The target is Replication factor A protein 3 from the Closterium peracerosum-strigosum-littorale complex.

Target sequence: MDLSDPSPMVNGEQMRRFVGRKIRTVLRVVRVDPGVITAQTCDNATVTVRAVARSPWDDSQFVEVIGVPENDTTIREESSTAFGNNFDQGNYNQLCTLVHGEFHSLFLPS

Starting minibinder: MSEEEKKVVKERLEAIENLFKNLPDPERKVQALLDLMLDLMKEGASLEEAAEEVFERALEIMMEEYSEVSEDGVQ

Predicted starting complex, target first:
Amino acid sequence: MDLSDPSPMVNGEQMRRFVGRKIRTVLRVVRVDPGVITAQTCDNATVTVRAVARSPWDDSQFVEVIGVPENDTTIREESSTAFGNNFDQGNYNQLCTLVHGEFHSLFLPS
Amino acid sequence: MSEEEKKVVKERLEAIENLFKNLPDPERKVQALLDLMLDLMKEGASLEEAAEEVFERALEIMMEEYSEVSEDGVQ
Repeated sequence: MDLSDPSPMVNGEQMRRFVGRKIRTVLRVVRVDPGVITAQTCDNATVTVRAVARSPWDDSQFVEVIGVPENDTTIREESSTAFGNNFDQGNYNQLCTLVHGEFHSLFLPS
Repeated sequence: MSEEEKKVVKERLEAIENLFKNLPDPERKVQALLDLMLDLMKEGASLEEAAEEVFERALEIMMEEYSEVSEDGVQ
């Protein structure tokens, strides 16, 4: 059984409004340390992820994390998915901006 | 991305919202389409390309809903 609650898709600025609530976001991996990932959001904020495992963080430049922000800059990972090395974070940021701006009622369930 | 591309993306997302607002469980349907959009972007699709494919999927979902209602919803 592989059910998850819907998770709002956010950029770094938007994430500030979701501290304590599950979100998803695609991060660019900068550095992998044991249990701690340093990464950048699609709007170029630096964040720290408290990771569950080294994979996929250690072999993918872009990783989607689903997790809970503990503050403006730290996310506790619940799960993660490799997005490969060629993902366009600029396009991702534009999608985040559109979703939060014009389509809040259906795209961002509360 | 250009102003024209941004307008197309906005139009497709707006159309999806309008299409789904009268269907059962519209919020989950929209979340499924966002998942598809991200999968396409992960494979290299532009935002415009992903939005157009996601809109086509939204039409398919609507057609399936109407087809099921026609067969099961008589009376």

All structures and effects on binding described here are computed predictions, with no experimental test behind them.

## Mutant 1: L34M and M41I

The pair L34M and M41I ranked lower than the starting design, which remained the parent sequence. On binder helix 2, Leu34 had rested against target Phe107, and Met41 against target Phe87, Asn91, Tyr92 and Leu95. The mutant had no reliable binding pose. Both substitutions were hydrophobic, suggesting that shape mattered at one or both positions.

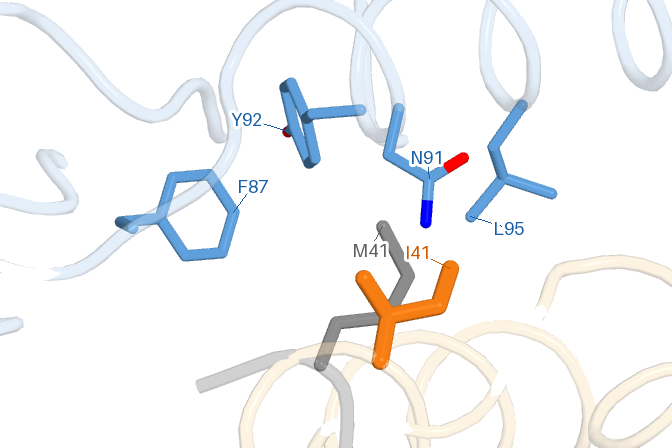
M41I is shown with the old side chain in gray, the new one in orange, and target Phe87, Asn91, Tyr92 and Leu95 in blue. Dashes in these pictures mark polar contacts in a single prediction; only those that persist from model to model count as bonds in the text.

## Mutant 2: E27N and L38I

Together, E27N and L38I were predicted to strengthen binding greatly, and both were carried forward. On helix 2, Ile38 kept leucine's contacts with target Met9 and Tyr92 and added Arg24 and Phe83. Binder Asn27 settled against target Pro109, which glutamate had only grazed. Isoleucine's branching may have suited the target's strand surface, although neither substitution was tested alone and some packing was lost elsewhere.

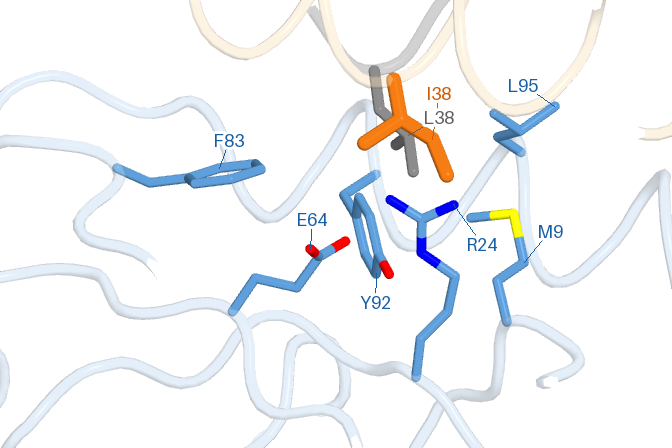
L38I is shown among target Met9, Arg24, Phe83 and Tyr92.

## Mutant 3: L34V and L47D

With L34V and L47D, the design scored far below the parent sequence. Binder Leu34 had touched target Met9 and Phe107, while Leu47 on helix 3 lay against target Asn91, Gln94 and Leu95. No dependable pose emerged. Valine may have been too short, and burying aspartate beside a leucine would probably be costly.

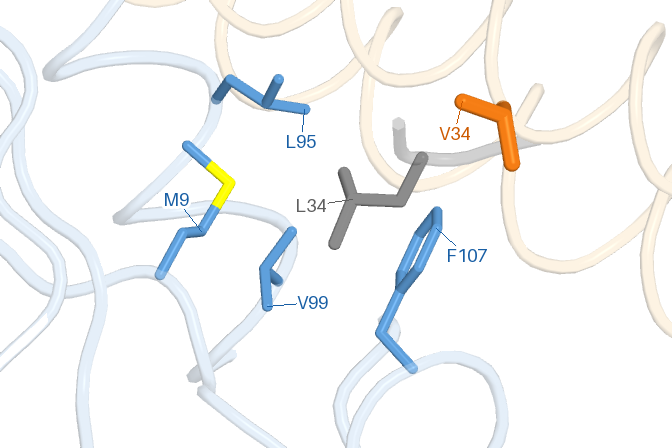
L34V is overlaid on the earlier pose, with target Met9, Leu95, Val99 and Phe107.

## Mutant 4: L34R and M37V

Combining L34R with M37V was predicted to weaken binding sharply. Binder Leu34 and its helix 2 neighbor Met37 had covered target Met9, Phe107 and Leu95, and the mutant could not be placed with confidence. A charge facing this nonpolar patch was a plausible cause, as was valine's shorter reach.

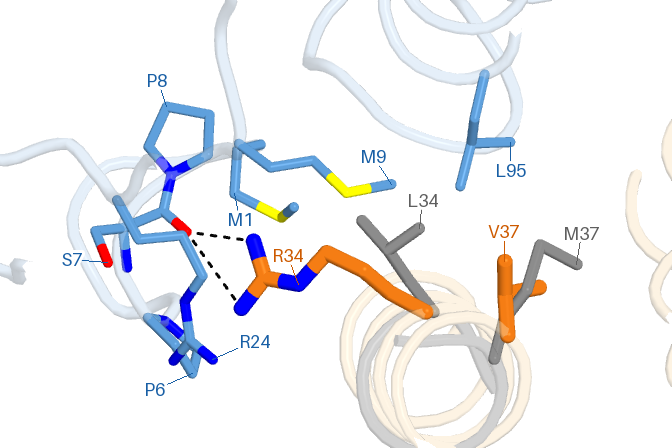
L34R and M37V appear with target residues including Pro6, Met9, Arg24 and Leu95.

## Mutant 5: M41Q and L47K

The M41Q and L47K mutant ranked far lower than the parent sequence. Binder Met41 and Leu47 had lined the target helix from Asn91 to Leu95. The binder now adopted another pose, with Gln41 just brushing target Phe103 and Lys47 finding no lasting partner. That stretch of target helix apparently preferred nonpolar neighbors.

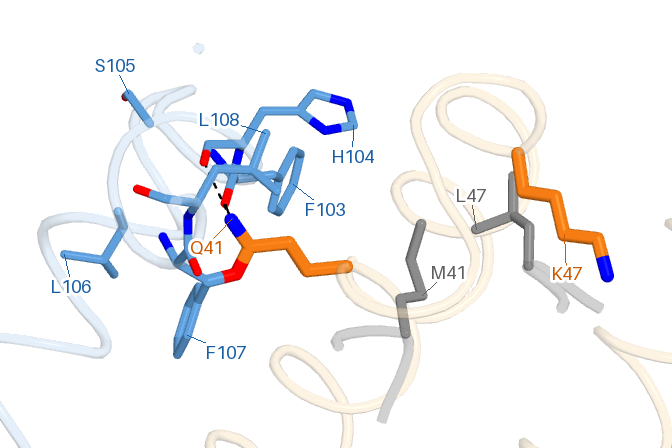
M41Q and L47K appear near target Phe103 through Leu108, with the old binder overlaid on the new pose.

## Mutant 6: Q31M and K42N

Q31M with K42N scored below the parent sequence. On helix 2, Met31 traded glutamine's hydrogen bond to the target Phe107 backbone for packing against target Pro6 and Pro109, while Asn42 retained lysine's contact with target Phe83. Binder Asn27 and Leu47 lost touch with target Pro109 and Gln94, respectively. The new packing may not have repaid these losses.

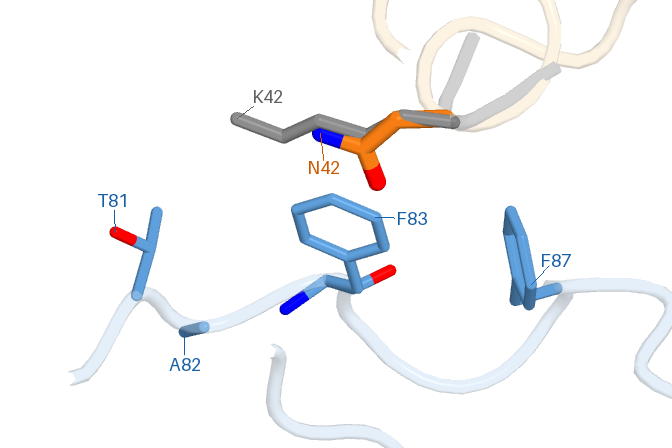
K42N is shown beside target Thr81, Ala82, Phe83 and Phe87.

## Mutant 7: M1K and N27Y

M1K and N27Y left the ranking essentially unchanged and were not kept. At the binder's N-terminus, Lys1 gave up methionine's faint contact with target Gln94. Binder Tyr27 met target Pro109 as asparagine had, so the larger ring brought no evident benefit, and binder Ile38 lost its contact with target Arg24.

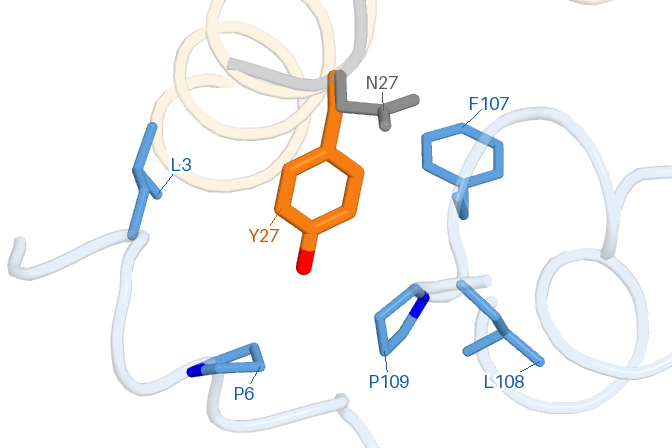
N27Y is shown with target Leu3, Pro6 and Phe107 through Pro109.

## Mutant 8: L34R and M37F

Paired with M37F, L34R again scored far below the parent sequence. The original contacts with target Met9, Leu95 and Phe107 gave way to an uncertain pose. Neither a smaller nor a larger residue at binder position 37 had accommodated Arg34, which made the arginine the likelier cause without isolating it.

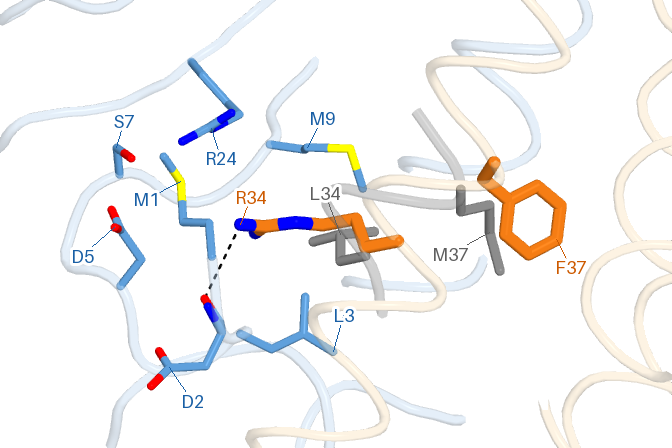
L34R and M37F appear with target residues including Asp5, Ser7, Met9 and Arg24.

## Mutant 9: K29F and Q31R

The mutant carrying K29F and Q31R ranked higher and became the parent sequence. On helix 2, Arg31 exchanged glutamine's hydrogen bond to the target Phe107 backbone for bonds to the backbone of target Ser4 and Asp5. Arginine's length and hydrogen bond donors plausibly suited that loop. Binder position 29 made no stable target contact before or after, but an indirect contribution remained possible.

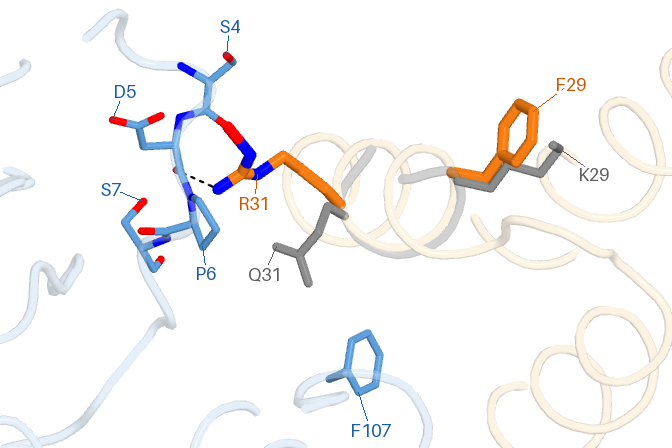
Q31R and K29F are shown with target Ser4 through Ser7 and Phe107.

## Mutant 10: M1R and I38E

A large drop in predicted binding followed M1R and I38E. Binder Met1 had touched target Gln94, and Ile38 had nestled among target Met9, Arg24, Phe83 and Tyr92. The mutant found no convincing pose. Despite the nearby target arginine, this mostly nonpolar site was probably a poor place for a carboxylate.

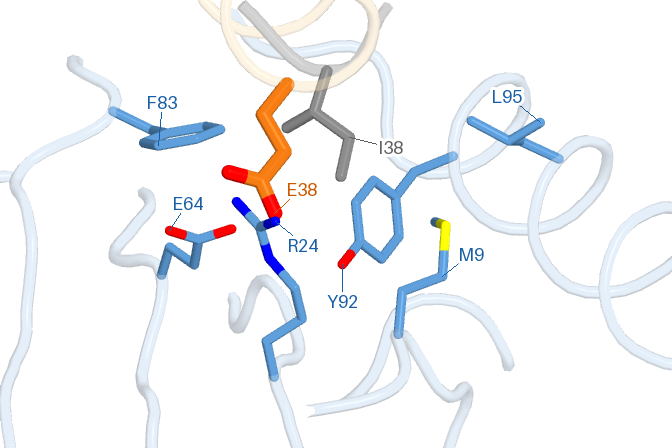
I38E is overlaid on the earlier pose, among target Met9, Arg24, Glu64, Phe83 and Tyr92.

## Mutant 11: E17D and L47A

E17D plus L47A ranked far lower than the parent sequence. Glu17 on binder helix 1 had leaned on target Leu106, and binder Leu47 on target Gln94 and Leu95. In a changed pose, Asp17 formed a salt bridge with target Arg24 but approached the like-charged Glu64, while Ala47 only skimmed target Ser105 and Leu106. Shortening these side chains may have removed support for the original arrangement.

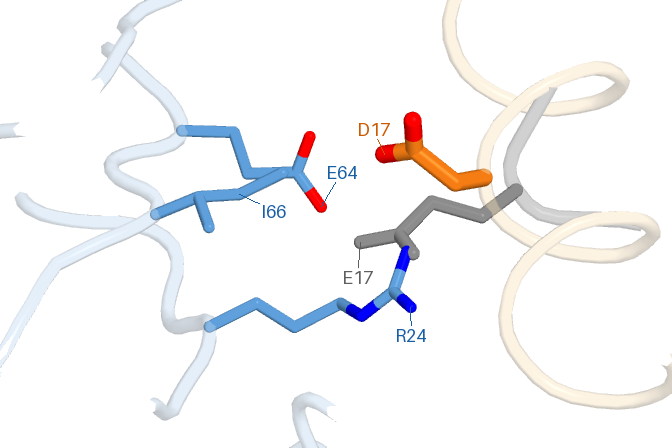
E17D appears with target Arg24, Glu64 and Ile66, with the old binder overlaid on the new pose.

## Mutant 12: L34S and M37K

L34S and M37K were predicted to weaken binding greatly. They replaced the binder's hydrophobic cover over target Met9, Leu95 and Phe107 with a small polar side chain and a charged one. No trustworthy pose remained, consistent with this patch needing nonpolar partners.

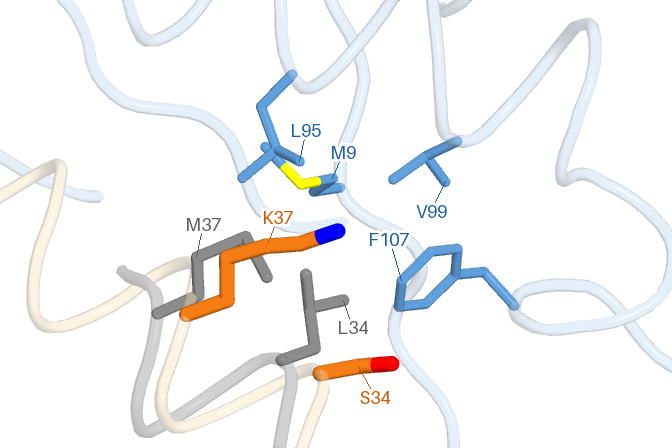
L34S and M37K are overlaid on the earlier pose, beside target Met9, Leu95, Val99 and Phe107.

## Mutant 13: L13F and E17R

The L13F and E17R mutant scored about level with the parent sequence, which was retained. On helix 1, Phe13 kept leucine's contacts with target Leu98, Phe103 and Phe107 and added Leu95. Binder Arg17 still touched target Leu106, reached Phe103, and hydrogen bonded to Ser105 and the Glu102 backbone. Losses elsewhere, including binder Ile38 against target Tyr92, may have offset these gains.

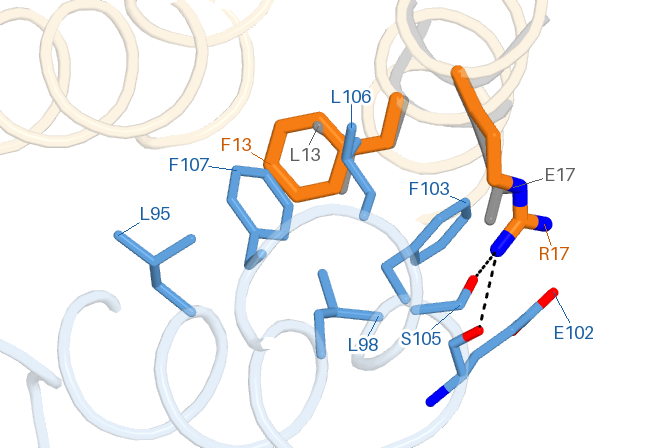
L13F and E17R are shown with target residues including Leu95, Glu102, Phe103 and Ser105.

## Mutant 14: I16T and R31F

Introducing I16T and R31F put the design far below the parent sequence. Thr16 on helix 1 preserved isoleucine's contact with target Leu106. Binder Phe31 lay against target Pro6 and Pro109 but could not make arginine's bonds to the Ser4 and Asp5 backbone. This echoed Q31M and suggested that position 31 favored a hydrogen bond donor, though both tests included a second substitution.

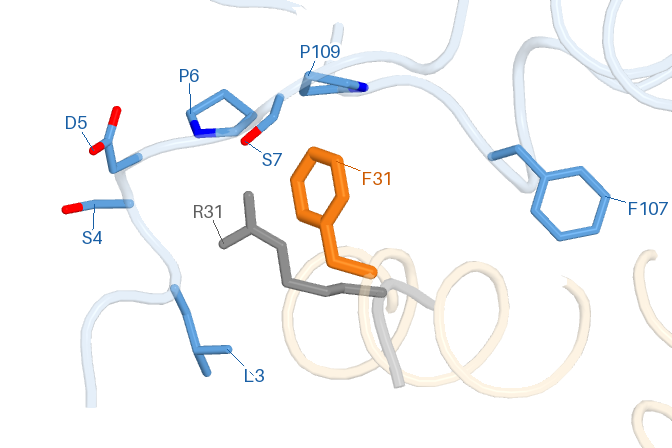
R31F is shown with target Leu3 through Ser7, Phe107 and Pro109.

## Mutant 15: E14R and K42T

With E14R and K42T, the design ranked much lower. Glu14 on helix 1 had touched target Phe103, close to the like-charged Glu102, and binder Lys42 had touched target Phe83. Reversing the charge produced no salt bridge to Glu102. Instead the binder shifted pose, leaving Arg14 against target Asp2 and Thr42 without a consistent contact. The contacts did not reveal which substitution drove the move.

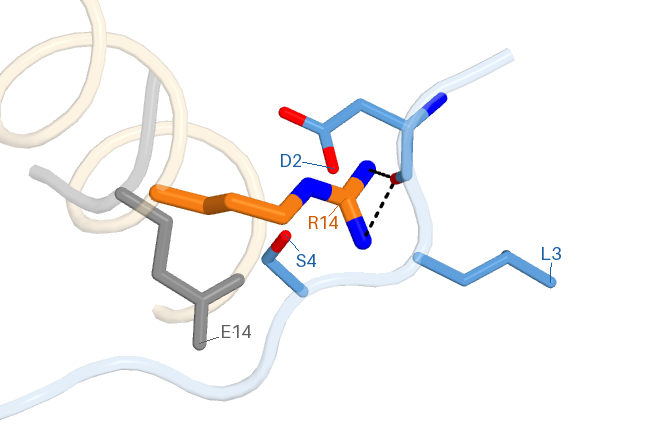
E14R appears with target Asp2, Leu3 and Ser4, with the old binder overlaid on the new pose.

## Mutant 16: K6L and V30A

K6L and V30A scored above the parent sequence, and both were kept. On helix 1, Lys6 had lacked a regular partner, whereas Leu6 reached target Gln94 and Leu98. On helix 2, Ala30 maintained valine's contacts with target Leu106 and Phe107. Binder Asn27 gained hydrogen bonds to the backbone of target Ser105 and Leu106, and binder Leu34 reached target Leu95, while binder Arg31 lost its bond to target Asp5. Leucine may have extended the hydrophobic interface while alanine allowed a closer fit, but their contributions were not separated.

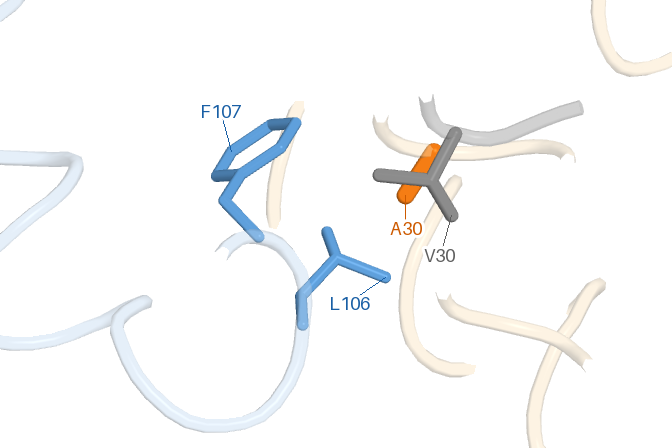
V30A is shown against target Leu106 and Phe107.

## The resulting design

Mutant 16 was the best overall and ranked far higher than the starting design, carrying K6L, E27N, K29F, V30A, Q31R and L38I.

Final sequence: MSEEELKVVKERLEAIENLFKNLPDPNRFARALLDLMIDLMKEGASLEEAAEEVFERALEIMMEEYSEVSEDGVQ

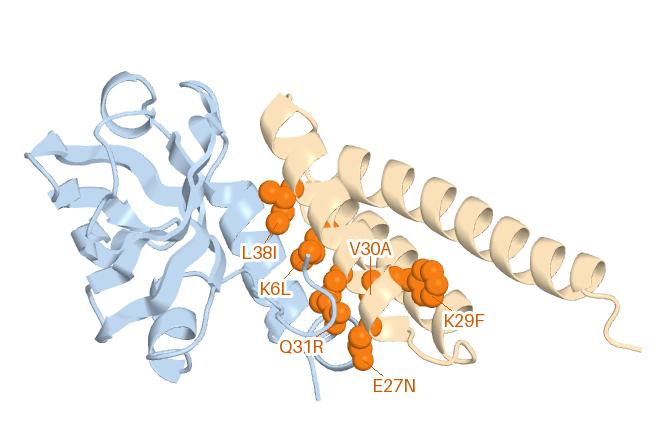
The whole final complex is shown with the target in pale blue, the binder in pale orange, and side chains that differ from the start as orange spheres.

## What the predictions favored

The predictions favored a closely fitted hydrophobic center: binder Leu34 and Met37 over target Met9, Leu95, Val99 and Phe107, binder Ile38 between target Phe83 and Tyr92, and binder Met41 and Leu47 along the target helix around Asn91. Binder Leu6 and Leu13 extended this surface to target Leu98, with phenylalanine tolerated at position 13 and a small alanine sufficient at 30.

Around the edge, the favored design used binder Asn27 to bond to the target backbone, Lys10 and Asp35 for salt bridges to target Glu102 and Arg24, and Lys42 to lie against target Phe83. Designs with a hydrogen bond donor at binder position 31 fared better than those with a hydrophobic residue, although Arg31 was not among the main final contacts.

The changes to avoid, all inferred from paired substitutions, were charged or polar residues at binder positions 34, 37, 38, 41 and 47, and shorter side chains at 34, 37 and 47. Every mutant that replaced Leu34 or Leu47 ranked lower, as did every one that moved the binder into a different pose.